The target is a thioredoxin-like fold domain-containing protein from Leptospira: MIKRKIQLSWKNVSLFSLSLIGTSWLGFSVWNYWNNMKIDPWKRSADSPARILAEKNGKLILFLIEPETCFDCKEIRIVLEDLPELKNRFVFDSIGEKEDPTRYEAISLDDRYSEELEALANGRGAWGVKNVSDEILFLKKGVPGIKEGTILLELAEKNRFRSKEEESLKQP

The starting design is a 72-residue minibinder: MEFSKEEVKEMIKNYPEELVEMLERNESEDLARVVMLYLSSLDDELKRRFLRAYFLGNIKEIKKVFEEAKEQ

The site comprises two largely helical stretches of the target, K74 to L86 and V143 to L153, together with R124 in a loop. Nonpolar side chains and glycines lie among charged residues such as K74, E75 and E85. The binder initially meets this surface mainly through helix 4, with further contacts from helices 2 and 3. All structures and changes in binding described here are computational predictions, not measurements. Each mutant is made from, and compared with, the best design so far, and substitutions always refer to the binder.

## Mutant 1: F55H

F55H, in helix 4, is expected to hurt binding severely. The original phenylalanine sits among target V79, L83, L86, P144, G149 and L152, whereas the histidine mutant cannot be placed reliably. A smaller, polar ring probably suits this hydrophobic pocket poorly.

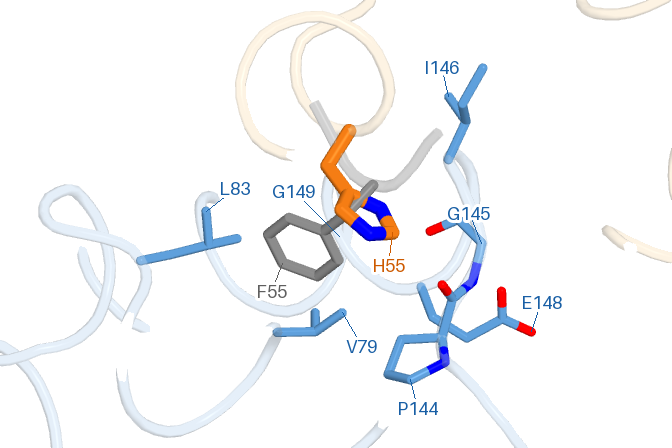
F55H beside target V79, L83, P144 and G149, with the old side chain gray, the new one orange and target residues blue. The close-ups each come from a single predicted structure, whose polar contacts are dashed; the discussion ignores those that don't recur across predictions.

## Mutant 2: Y54H

Y54H, one position earlier, is expected to help and is carried forward. Tyrosine lies against target P144, G145 and I146, with a backbone hydrogen bond to I146. Histidine retains only the packing against G145 and I146, and binder K47 stops packing against target E75. These losses do not explain the improvement.

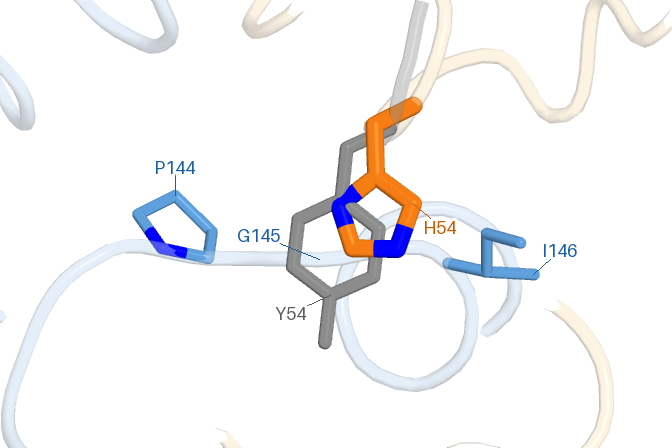
Y54H with target P144, G145 and I146.

## Mutant 3: F55Q

Glutamine at position 55, F55Q, is expected to hurt greatly. Without the phenyl ring in the pocket around target V79 and L83, no convincing binding mode emerges. As with histidine, the likely cost is a polar group facing nonpolar surroundings that cannot replace its hydrogen bonds to water.

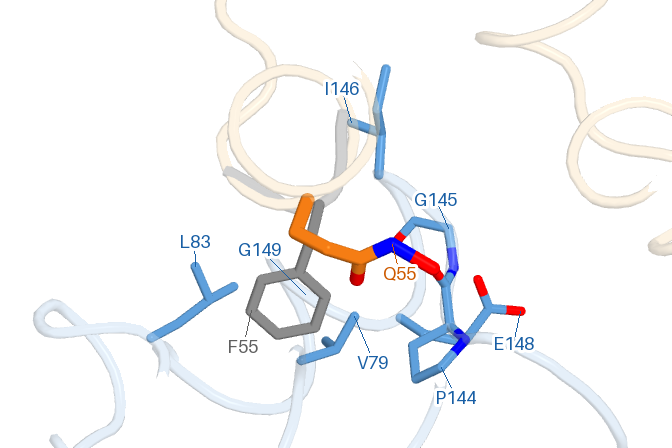
F55Q with target V79, L83, P144 and G149.

## Mutant 4: E29V/L56M

Together, E29V/L56M are expected to hurt. In helix 3, valine gives up the glutamate's marginal contact with target R124 and K141. In helix 4, methionine keeps the leucine's contact with target E85 but loses L83. Binder D30 gains a salt bridge to target R124, apparently too little compensation, and either substitution could be responsible.

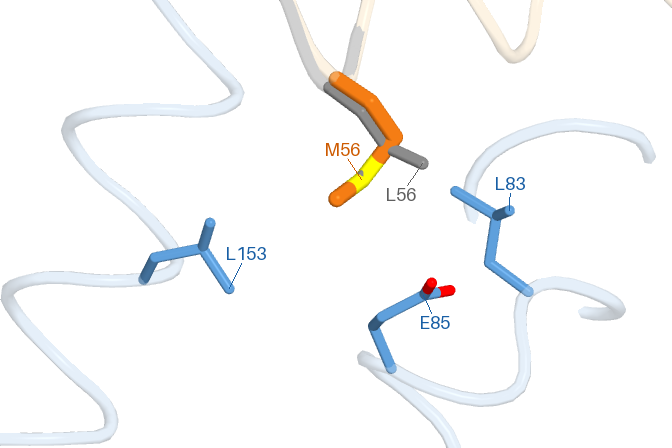
L56M near target L83, E85 and L153.

## Mutant 5: E27Q/R33M/L51M

The combination E27Q/R33M/L51M is expected to hurt badly. Beforehand, binder E27 lies in a loop without lasting target contact, R33 in helix 3 forms a salt bridge to target D72, and L51 in helix 4 rests on target E75 and I78. The mutant has no dependable placement, and the effects of its substitutions cannot be separated.

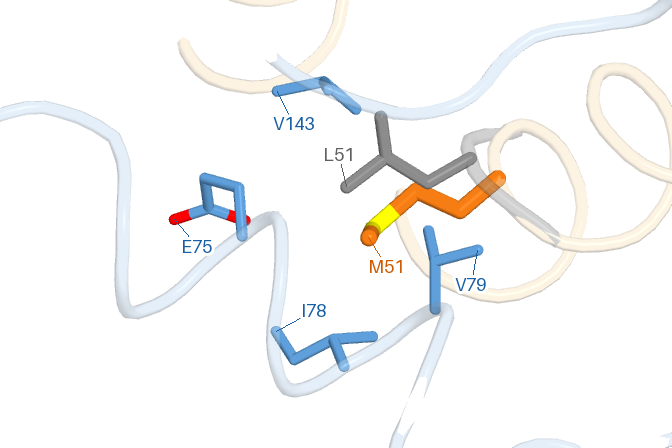
L51M with target E75, I78, V79 and V143.

## Mutant 6: L23Q/R33F

L23Q/R33F is expected to hurt binding. Glutamine in helix 2 loses the leucine's faint contact with target I146. Phenylalanine trades the arginine's salt bridge to target D72, and its proximity to the like-charged R124, for packing against F71 and D72. Although other contacts form, binder H54 and L56 lose target I146 and L83 respectively, suggesting that helix 4 sits less well.

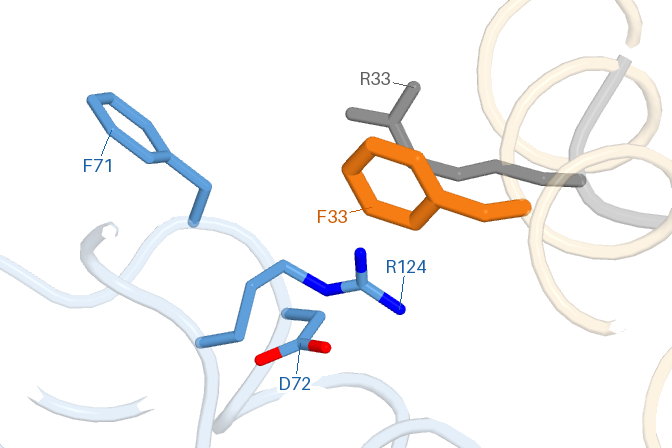
R33F beside target F71, D72 and R124.

## Mutant 7: R48T/L51A

Shortening two helix 4 side chains, R48T/L51A, is expected to hurt considerably. Both original residues touch target I78, and neither replacement does: threonine hydrogen-bonds to target E75, and alanine retains only E75. Contacts also shift elsewhere, with binder H54 losing target I146. Uncovering the hydrophobic I78 is a plausible cause, though neither substitution is tested alone.

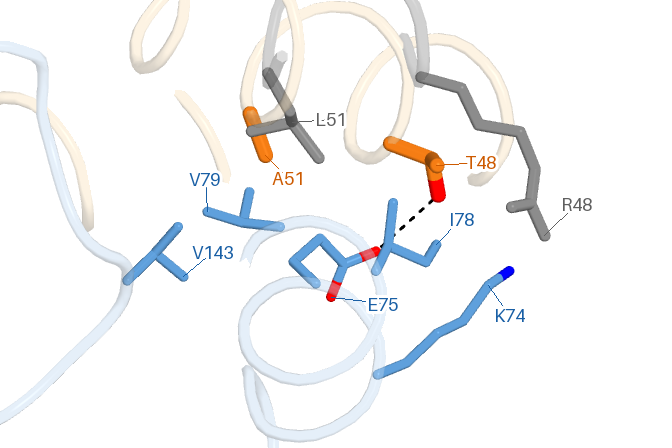
R48T/L51A with target K74, E75, I78 and V79.

## Mutant 8: F55L

F55L is expected to hurt, though less drastically than the polar replacements. Leucine still reaches target P144 and G149 but loses V79, L83, L86 and L152, while binder N26 picks up target K147. The pocket seems to need the size and shape of phenylalanine as well as its hydrophobicity.

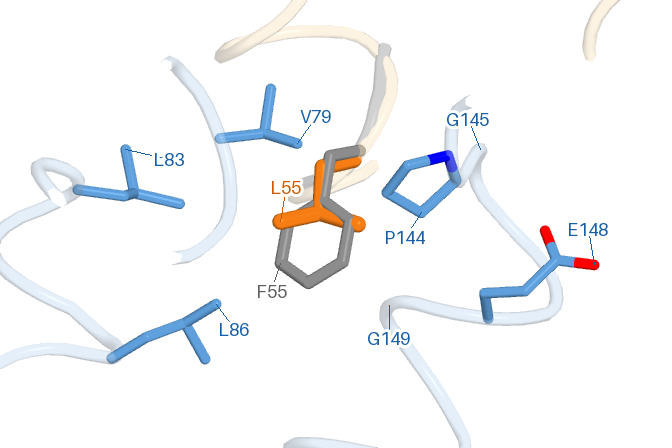
F55L among target V79, L83, L86, P144 and G149.

## Mutant 9: M36I/R52H

M36I/R52H is expected to help, and both substitutions join Y54H in the best design so far. In helix 3, residue 36 moves its contact from target E75 to the nonpolar V143. In helix 4, histidine preserves the arginine's packing against target I78 and L83 and adds a hydrogen bond to the I78 backbone. Binder L51 also gains target V79, and binder R48 no longer lies near the like-charged target K74. Better packing and reduced repulsion may both contribute.

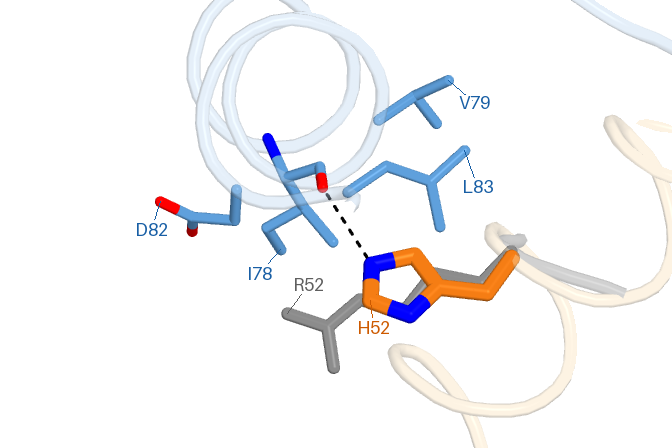
R52H beside target I78, V79, D82 and L83.

## Mutant 10: M1Q/S41G

Little change is expected from M1Q/S41G, which is not retained. Neither the binder's first residue nor position 41 in helix 3 makes lasting contact with the target, before or after substitution.

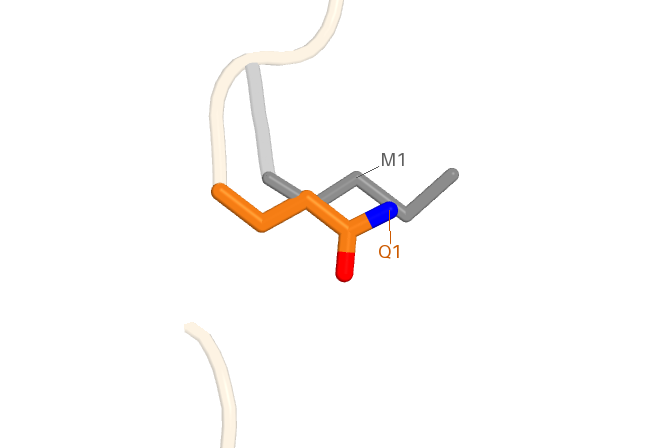
M1Q, with no target residue close enough to draw.

## Mutant 11: L51Y/H54D/L56N

Altering helix 4 with L51Y/H54D/L56N is expected to hurt severely. In the parent, binder L51 covers target E75, I78 and V79, and binder L56 meets L83 and E85. Binder H54 lies against target G145 and I146, with the backbone hydrogen bond to I146 present again. The mutant's position is uncertain; crowding by tyrosine, a new negative charge and the loss of nonpolar surface are all possible causes.

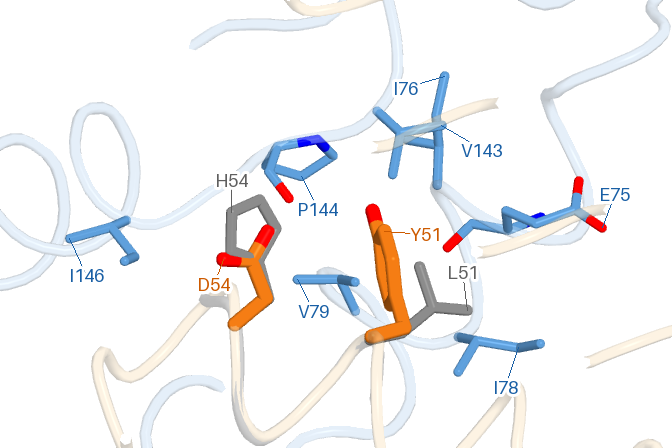
L51Y/H54D laid onto the earlier design's pose, with target E75, I78, V79, P144 and I146.

## Mutant 12: K5V/K13R/E17D

K5V/K13R/E17D is expected neither to help nor to hurt, and is set aside. These positions in helices 1 and 2 do not engage the target with either set of side chains.

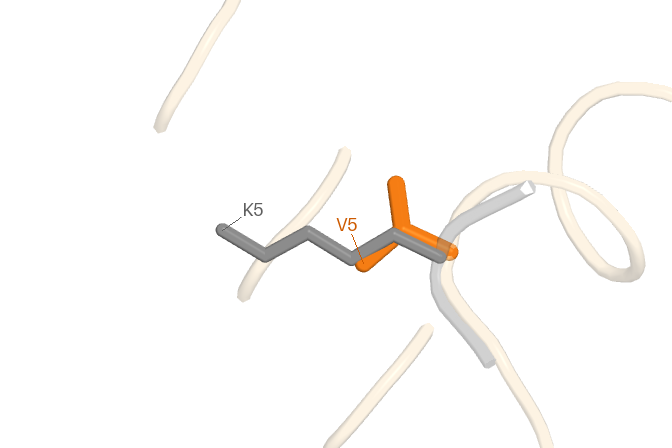
K5V, with no target residue near enough to show.

## Mutant 13: E29Y/R33Q/I36T

With E29Y/R33Q/I36T, all in helix 3, predicted binding stays about the same, and the parent is kept. Tyrosine exchanges a salt bridge to target R124 for packing against G142. Glutamine hydrogen-bonds to R124, where the parent's R33 has no persistent contact. Threonine loses target V143 and only grazes E75, while binder L51 loses target V79. Either gains offset losses or these contacts matter little.

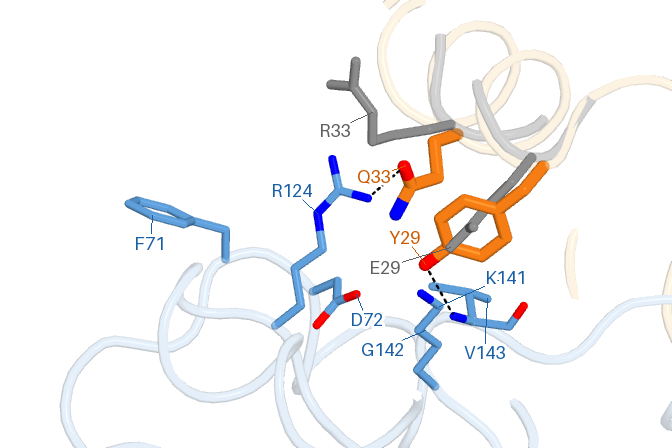
E29Y/R33Q near target D72, R124, K141 and G142.

## Mutant 14: E24M/H54S/F55H

E24M/H54S/F55H is expected to hurt greatly. Binder E24, in helix 2, originally only brushes target I146, whereas H54 lies against target G145 and I146 and F55 fills the pocket. No reliable complex is obtained afterwards. F55H, damaging alone in the starting design, may suffice to explain this, leaving the other effects unknown.

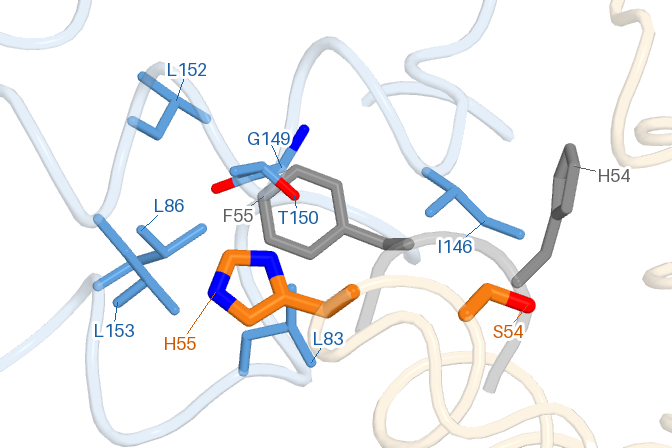
H54S/F55H with target L83, L86, I146, G149 and L152.

## Mutant 15: M1Q/K9R

M1Q/K9R is expected to leave binding essentially unchanged and is not carried forward. At the amino terminus and in helix 1, old and new residues alike lack sustained target contact.

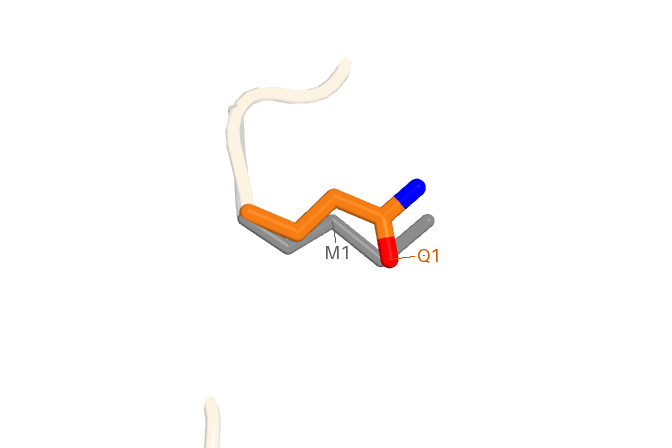
M1Q, with no target residue within drawing range.

## Mutant 16: K47L/H52W/E71Q

The substitutions K47L/H52W/E71Q are expected to help and are kept. Tryptophan retains the histidine's hydrogen bond to the target I78 backbone and its packing against I78 and L83, and extends to D82 and P84. Leucine at 47, also in helix 4, gives up a salt bridge and most contact with target E75 but removes a positive charge near K74. Binder I36 gains target E75, while position 71 in helix 5 stays outside the interface. The broader ring and reduced repulsion are both plausible contributors, but neither is isolated.

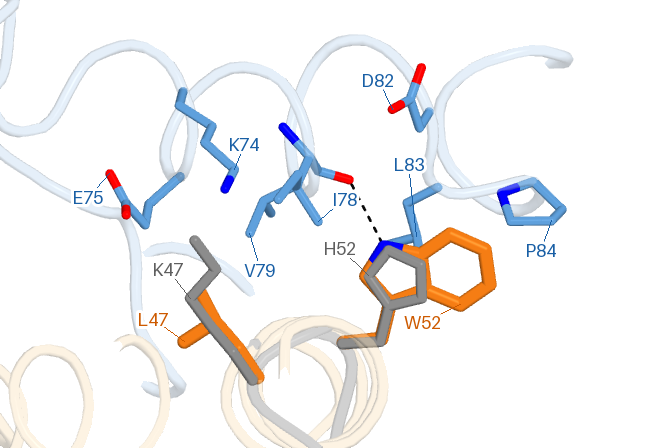
K47L/H52W with target K74, E75, I78, D82, L83 and P84.

## The resulting design and the target's preferences

The best design overall is mutant 16, which carries M36I/K47L/R52W/Y54H/E71Q relative to the start and is predicted to bind far better than it.

Its sequence is: MEFSKEEVKEMIKNYPEELVEMLERNESEDLARVVILYLSSLDDELLRRFLWAHFLGNIKEIKKVFEEAKQQ

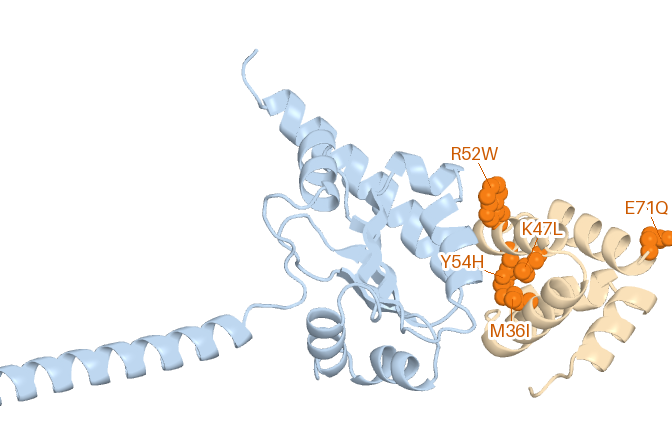
The final complex, with the target pale blue, the binder pale orange and side chains that differ from the start as orange spheres.

The predictions favor an interface carried by a largely nonpolar face of binder helix 4. The clearest preference is for phenylalanine at 55, in the pocket lined by target V79, L83, L86, P144, G149 and L152. Around it, the favored binder has leucine at 51 over target I78 and V79, a large aromatic hydrogen-bond donor at 52 reaching from target I78 to P84, and histidine rather than tyrosine at 54 against target G145 and I146. Binder R48 and L56 add cover for target I78 and L83, and an uncharged residue at 47 may suit the neighborhood of target K74. Only positions 54 and 55 are tested by single substitutions, so the other preferences are less certain.

The predictions disfavor polar or smaller residues at 55 and combinations that replace L51 or L56 or uncover target I78. Helix 3 tolerates some exchange of contacts at positions 29, 33 and 36, and mutants altered only outside the interface offer no expected gain.